# Designing a minibinder for the response regulator inhibitor of the tor operon

A helical tyrosine, with a lysine beside it and another a turn away, marks this site on the response regulator inhibitor for the tor operon from Enterobacterales. Its partner here is a 72-residue helical minibinder. All structures and effects below come from a structural model, so they are plausible predictions that have not been verified.

Target sequence: MKNQLIQNDQASRLVDMKFMCAQSGLSKAYFYKLVAAGLLPKPIKFGRASRWPYSDYQGLVAKLEANRTSVADQTD

Starting binder: MSPAELLKEFEQLSEEEQKANPERLTKIFKEIILNVTEENSKEADKRLKKIVKIAKKTGNPEVLDMGADFDQ

The predicted pose of the binder on its target:
Amino acid sequence: MKNQLIQNDQASRLVDMKFMCAQSGLSKAYFYKLVAAGLLPKPIKFGRASRWPYSDYQGLVAKLEANRTSVADQTD
Amino acid sequence: MSPAELLKEFEQLSEEEQKANPERLTKIFKEIILNVTEENSKEADKRLKKIVKIAKKTGNPEVLDMGADFDQ
Repeated sequence: MKNQLIQNDQASRLVDMKFMCAQSGLSKAYFYKLVAAGLLPKPIKFGRASRWPYSDYQGLVAKLEANRTSVADQTD
Repeated sequence: MSPAELLKEFEQLSEEEQKANPERLTKIFKEIILNVTEENSKEADKRLKKIVKIAKKTGNPEVLDMGADFDQ
């Protein structure tokens, strides 16, 4: 199925901190808060470079969207 | 004490005292991370960058590993 191949290809894609910050508008520190909380897995390390599977980022965004709707009267 | 105040206190230590207290610096790094909010997130980035600079000076490999994205 072409859609499954595209999803598998994107799921294996690695993204860096700059990508996630640009896509989300969140800071580096905020993403590491999410790592510490277990909402975003620890990065894969290539020397000092940090990368995350895109699927990890997608899962995080979904969790944050769900939390936003369930706690709409509270802001961070 | 707030994580920002803890960092200020740690910065006042001599380099020798900082080198002797790597666990204290690591704890401050983690406390800043846990206390990040949308409002303070840019300031938190700046503080974590400072901690990484101290870790480079004092040889704190745990902080260097955790904080690599703040070095750049």

That tyrosine is target Tyr32, in a helical patch with Met17, Lys28, Ala29, Tyr30 and Lys33. The target also offers Lys45 on a strand, and Ser27 and Arg48 in loops. Each step makes one or more replacements in the template, meaning the best binder so far, and only favorable steps are carried forward.

## The helical patch and its borders

Step 1 is Val36→Gln, in a binder loop. The valine rests against target Ala29, Tyr30 and Lys33, with a backbone hydrogen bond to Lys33. The replacement is computed to be unfavorable. Glutamine keeps that bond and adds hydrogen bonds to the backbone of Ala29 and Tyr30, but packing against Tyr30 is lost, as is that of binder Ala68 against target Arg48. The new polar contacts probably do not repay those losses.

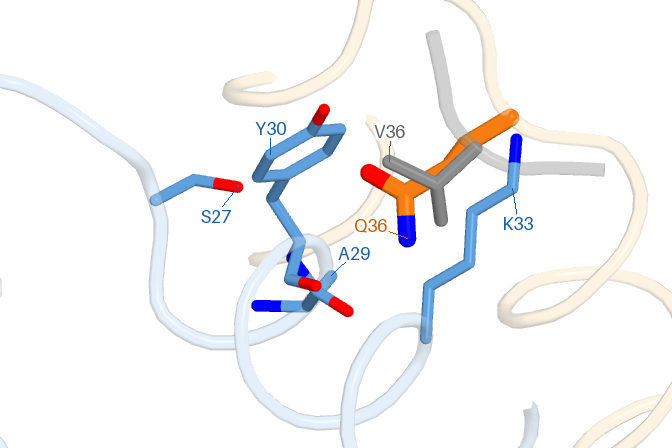
Val36→Gln near target Ser27, Ala29, Tyr30 and Lys33, with the old side chain gray, the new one orange and target residues blue. Throughout, dashed lines are the polar contacts of just the one model drawn; the description keeps to bonds found in a majority of the models.

Step 2, Ala44→Leu, changes a helix 4 residue that only grazes target Ala29. It is computed to be unfavorable. Leucine gains no real contact for its extra bulk, while binder Ser41 picks up a hydrogen bond to target Ser27. These contacts do not explain the decline.

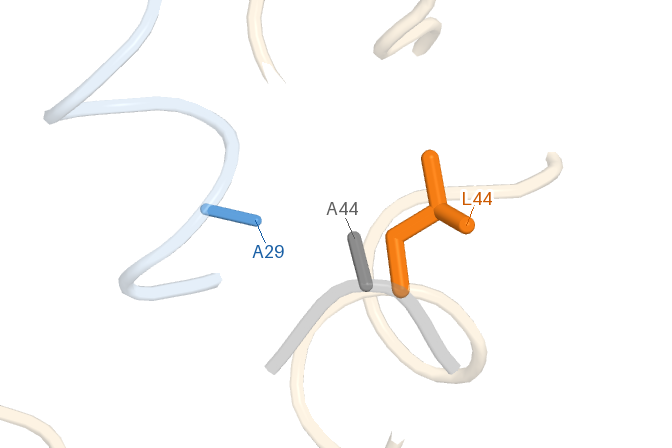
Ala44→Leu beside target Ala29.

Step 3 pairs Ser41→Thr with Ala68→Gln. The serine brushes target Ser27 and Ala29, and the alanine lies against target Arg48. Together the replacements are computed to be unfavorable. Threonine packs against Ser27 and hydrogen-bonds to it, while glutamine leaves Arg48 for a hydrogen bond to target Lys45. Losing the arginine contact may be the cost, but neither change is tested alone.

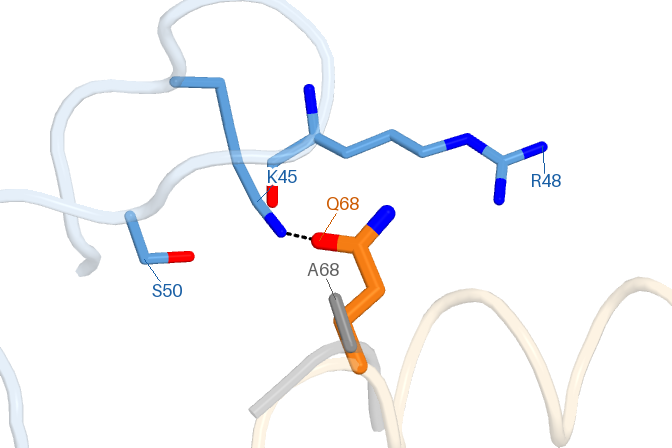
Ala68→Gln with target Lys45, Arg48 and Ser50.

Step 4 is Asp69→Leu, in helix 5. The aspartate nestles against target Met17 and Tyr32, hydrogen-bonds to Tyr32, and makes a backbone hydrogen bond to target Lys28. The computed effect is strongly unfavorable. The variant cannot be placed reliably on the target, so its contacts are unknown. Leucine has a similar branched shape, which suggests that aspartate's charge or hydrogen bonding is what matters.

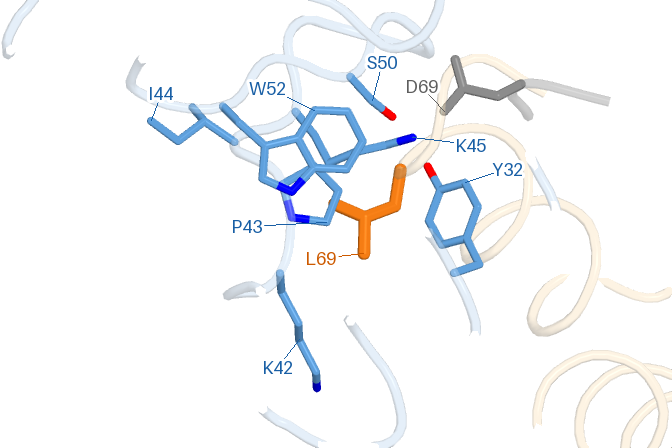
Asp69→Leu laid onto the template's pose, with target residues including Tyr32, Lys45, Ser50 and Trp52.

Step 5 combines Leu34→Glu and Val36→Ile. The leucine lightly touches target Lys33 and Ala36, while the valine covers target Ala29, Tyr30 and Lys33. This pair is computed to be strongly unfavorable. Yet isoleucine retains valine's contacts, glutamate still grazes Lys33, and binder Ser41 gains a hydrogen bond to target Ser27. The contacts leave the drop unexplained, though exchanging a leucine for a charge could disturb the binder's own packing.

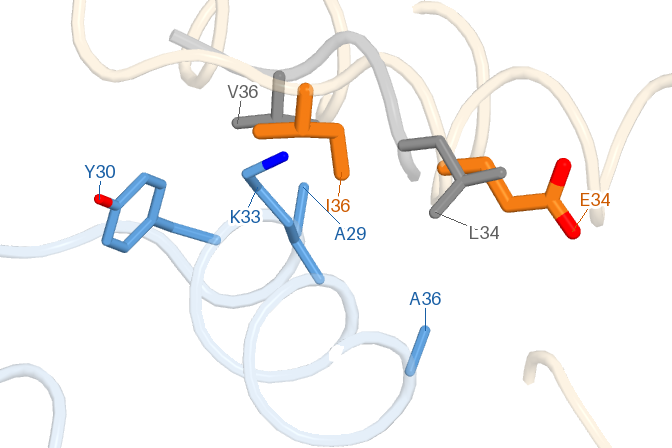
Val36→Ile and Leu34→Glu with target Ala29, Tyr30, Lys33 and Ala36.

## Helix 5 along target Arg48, Lys45 and Tyr32

Step 6 makes Lys50→Arg and Ala68→Glu. The lysine has no persistent target contact, and the alanine leans on target Arg48. The result is computed to be favorable, and both replacements enter the template. Binder Arg50 also lacks a lasting contact, while Glu68 keeps the packing against Arg48. An acid may suit this basic region, although no salt bridge appears and either replacement could be responsible.

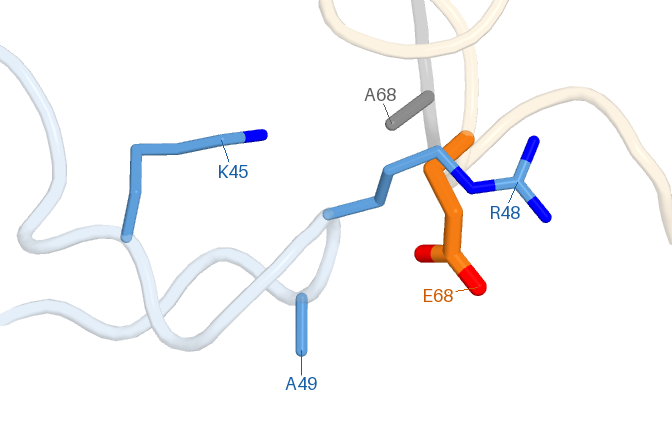
Ala68→Glu with target Lys45, Arg48 and Ala49.

Step 7, Asp69→Ile, returns to the aspartate that meets target Met17, Lys28 and Tyr32. It is computed to be highly unfavorable. As with leucine, no dependable bound arrangement emerges. The same result from two hydrophobic shapes points to a need for the carboxylate, which can accept a hydrogen bond from the tyrosine hydroxyl.

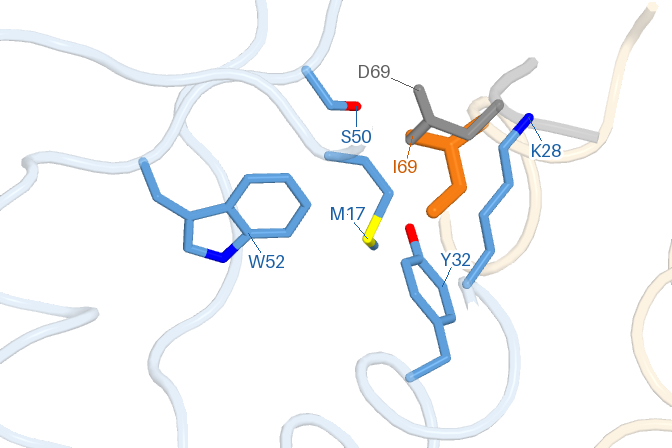
Asp69→Ile with target Met17, Lys28, Tyr32, Ser50 and Trp52.

Step 8 joins Glu38→Asp with Leu64→Ile. The glutamate skims target Tyr30, and the leucine presses against target Arg48. Computationally, the pair is unfavorable. Aspartate still only skims Tyr30, but isoleucine loses Arg48, and binder Asp65 loses its backbone hydrogen bond and salt bridge to target Lys45. The losses cluster on helix 5, so isoleucine's branching near the backbone is a plausible, unisolated cause.

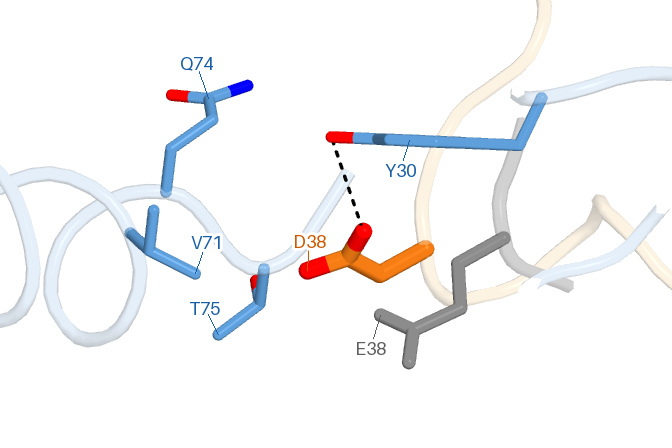
Glu38→Asp with target Tyr30, Val71, Gln74 and Thr75.

Step 9 brings Leu64→Gln, Asp65→Glu and Glu68→Arg. In the template, Leu64 and Glu68 lie against target Arg48, while Asp65 holds target Lys45 through a salt bridge and a backbone hydrogen bond. The set is computed to be strongly unfavorable. Positions 64 and 65 disengage, and binder Asp69 stops packing against target Met17. The new arginine hydrogen-bonds to the Arg48 backbone but brings its positive charge near Lys45. Repulsion and lost packing probably both contribute.

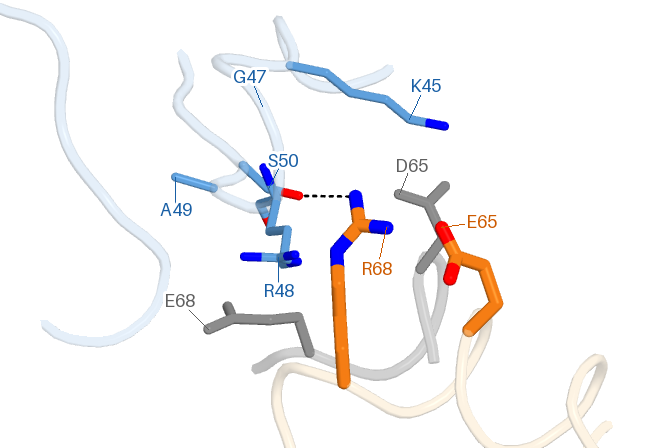
Glu68→Arg and Asp65→Glu with target Lys45 and Gly47 through Ser50.

Step 10 is Pro61→Glu, at a helix 5 position with no lasting target contact. This replacement is computed to be favorable and joins the template. The glutamate forms a salt bridge with target Arg48, the likely source of the gain, since a flexible acid can reach and complement a charge that proline cannot.

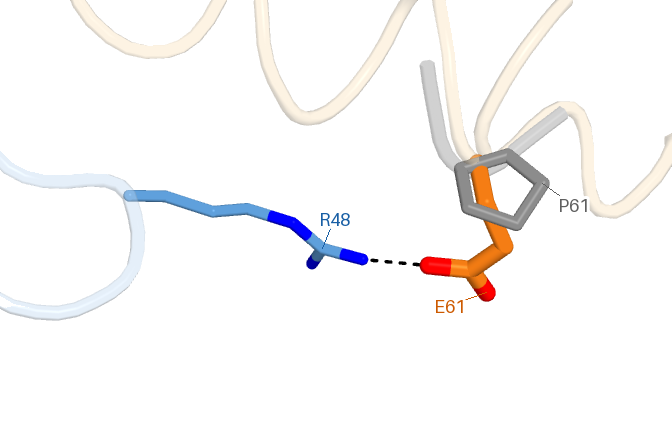
Pro61→Glu with target Arg48.

## Helices 4 and 5 across the site

Step 11 couples Ser41→Asp with Glu61→Lys. The serine now makes a backbone hydrogen bond to target Ser27, and the glutamate pairs with target Arg48. The combination is computed to be unfavorable by a wide margin. Aspartate hydrogen-bonds to Ser27 and packs against it and target Tyr30, while lysine finds no steady partner. Reversing the charge near Arg48 is the likelier problem, though the aspartate may share the blame.

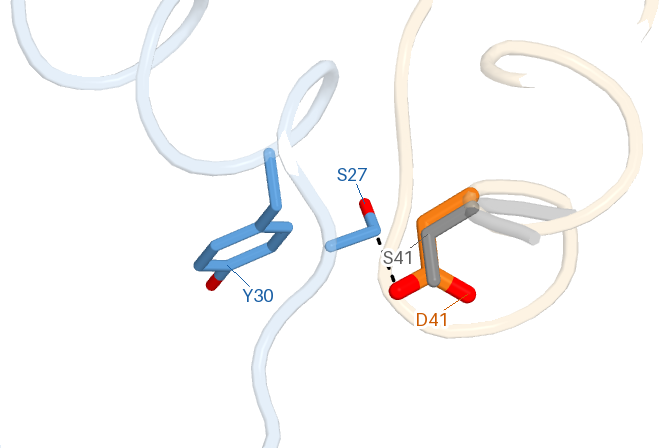
Ser41→Asp with target Ser27 and Tyr30.

Step 12 makes Asp69→Val and Phe70→Met. The aspartate contacts target Met17, Lys28 and Tyr32, and the phenylalanine spans target Lys28, Ala29 and Tyr32. A strongly unfavorable effect is computed. Valine preserves the packing and backbone bond but cannot make the side-chain hydrogen bond to Tyr32, and methionine reaches only Lys28. A new backbone hydrogen bond from binder Met66 to Tyr32 apparently cannot offset removing both carboxylate and ring.

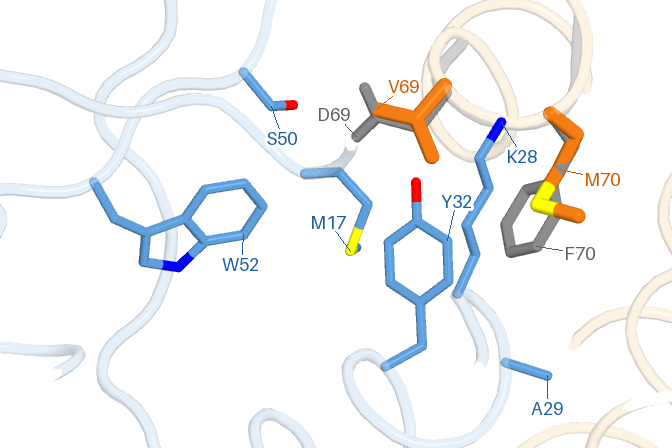
Asp69→Val and Phe70→Met with target residues including Met17, Lys28, Ala29 and Tyr32.

Step 13 tries Glu38→Leu with Glu61→Pro. The first glutamate is at the fringe of target Tyr30, and the second forms the salt bridge to target Arg48. The step is computed to be unfavorable. Leucine now packs against Tyr30, but proline gives up the bridge. Since step 10 isolates the advantage of Glu61, the added packing seems too little to compensate.

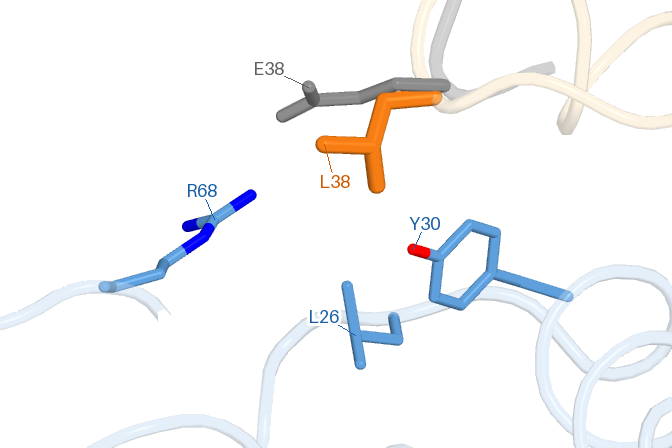
Glu38→Leu with target Leu26, Tyr30 and Arg68.

## The binder's tail and the target's basic side chains

Step 14, Gln72→Asp, alters the binder's C-terminal residue, which has only glancing contact with target Lys18 and Lys28. It is computed to be essentially neutral, so the template keeps glutamine. Aspartate settles on neither lysine, perhaps because a chain end is too mobile to hold a salt bridge.

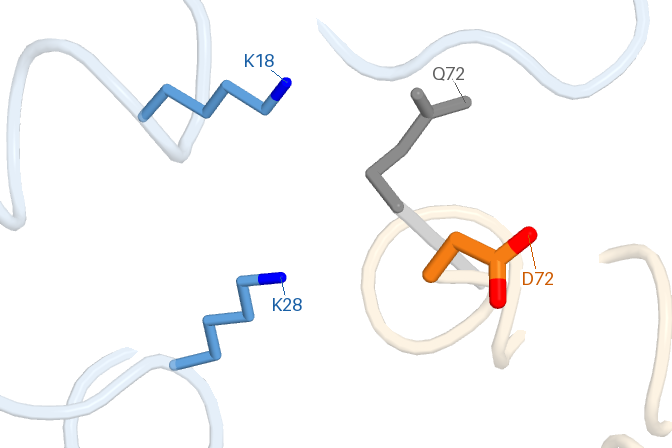
Gln72→Asp with target Lys18 and Lys28.

Step 15 is Leu64→Lys, replacing the leucine that lies along target Arg48. This change is computed to be highly unfavorable. Lysine still packs there, but places a positive charge beside the arginine's, so repulsion is the likely cause. Leucine offers a contact surface without that penalty.

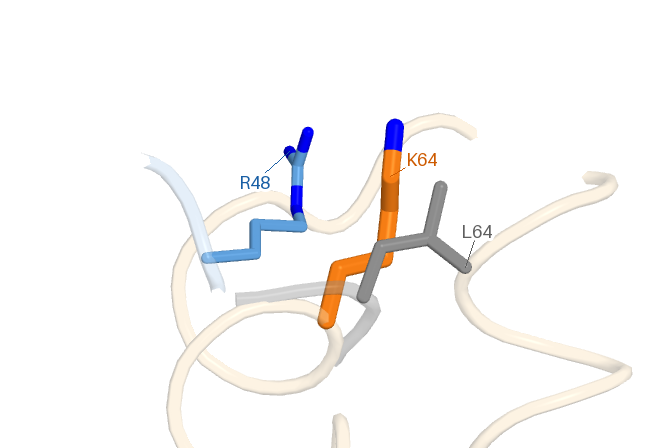
Leu64→Lys beside target Arg48.

Step 16 combines Glu9→Phe, Asp65→Tyr and Glu68→Ala. Glu9 has no regular target contact, and Glu68 rests on target Arg48. Asp65 now forms its salt bridge with Arg48 and retains its backbone hydrogen bond to target Lys45. The trio is computed to be favorable and becomes the template. Tyrosine gives up the bridge, keeps the backbone bond and packs against Lys45. Alanine still meets Arg48, and Phe9 stays out of the interface. A ring against the lysine's hydrocarbon stem may help, especially with Glu61 available to Arg48, but no replacement can be credited alone.

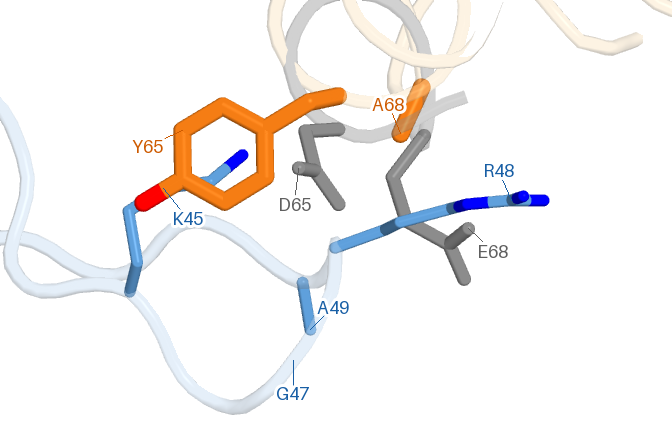
Asp65→Tyr and Glu68→Ala with target Lys45, Gly47, Arg48 and Ala49.

## Helix 3 against target Tyr32 and Lys33

Step 17 is Ile33→Arg, where the isoleucine sits against target Tyr32 and Lys33. The outcome is computed to be strongly unfavorable. Arginine keeps the tyrosine contact but loses the lysine. A compact hydrophobic side chain can lie along a lysine's stem, whereas a long cationic one probably turns away.

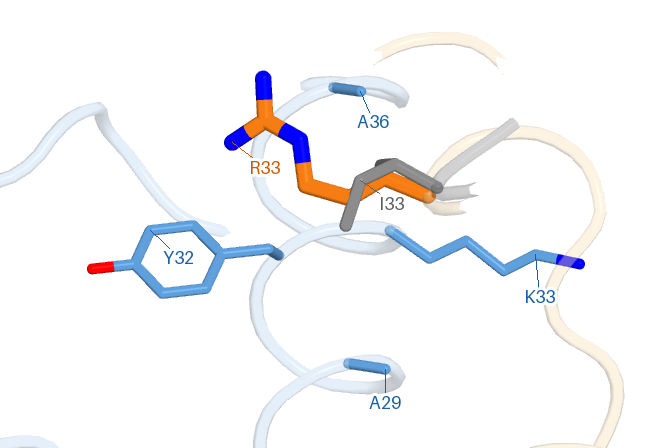
Ile33→Arg with target Ala29, Tyr32, Lys33 and Ala36.

## The interface as a whole

The best design is the template from step 16, carrying Glu9→Phe, Lys50→Arg, Pro61→Glu and Asp65→Tyr, with position 68 back at alanine. It is computed to be far more favorable than the starting binder, and its interface is predicted with confidence.

Final binder: MSPAELLKFFEQLSEEEQKANPERLTKIFKEIILNVTEENSKEADKRLKRIVKIAKKTGNEEVLYMGADFDQ

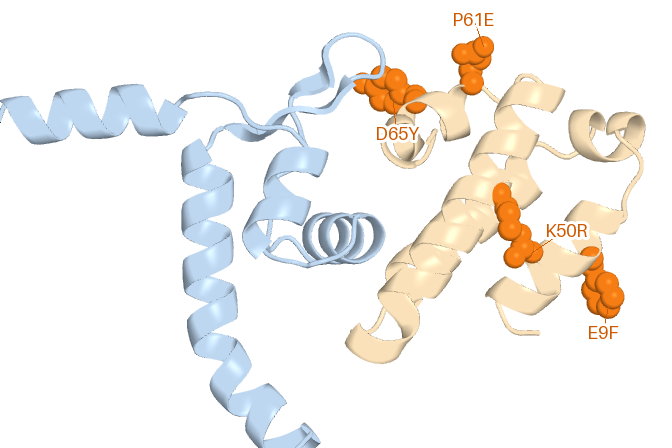
The whole final complex, with the target pale blue, the binder pale orange and side chains that differ from the start as orange spheres.

On the target's helical patch, the predictions favor hydrophobic packing around well-placed acids. Binder Asp69 hydrogen-bonds to target Tyr32, while aromatic Phe70 and aliphatic Ile33, Val36 and Leu48 cover the target surface from Lys28 to Lys33. Binder Asp45 hydrogen-bonds to target Ser27 and the backbone of Lys28 and Ala29, although neither it nor Leu48 is tested by replacement.

Around target Arg48 and Lys45, the predictions favor an acid at binder position 61 and leucine at 64. Tyrosine at 65 and either alanine or glutamate at 68 also fit, on evidence from combined replacements only.

The predictions argue against positive charges at binder positions 33 and 64, and probably at 61 and 68. They also discourage aliphatic residues at 69, glutamine at 36 and leucine at 44. On this basic surface, an extra contact is not expected to improve binding by itself, and keeping the existing packing and charge complementarity appears to matter more.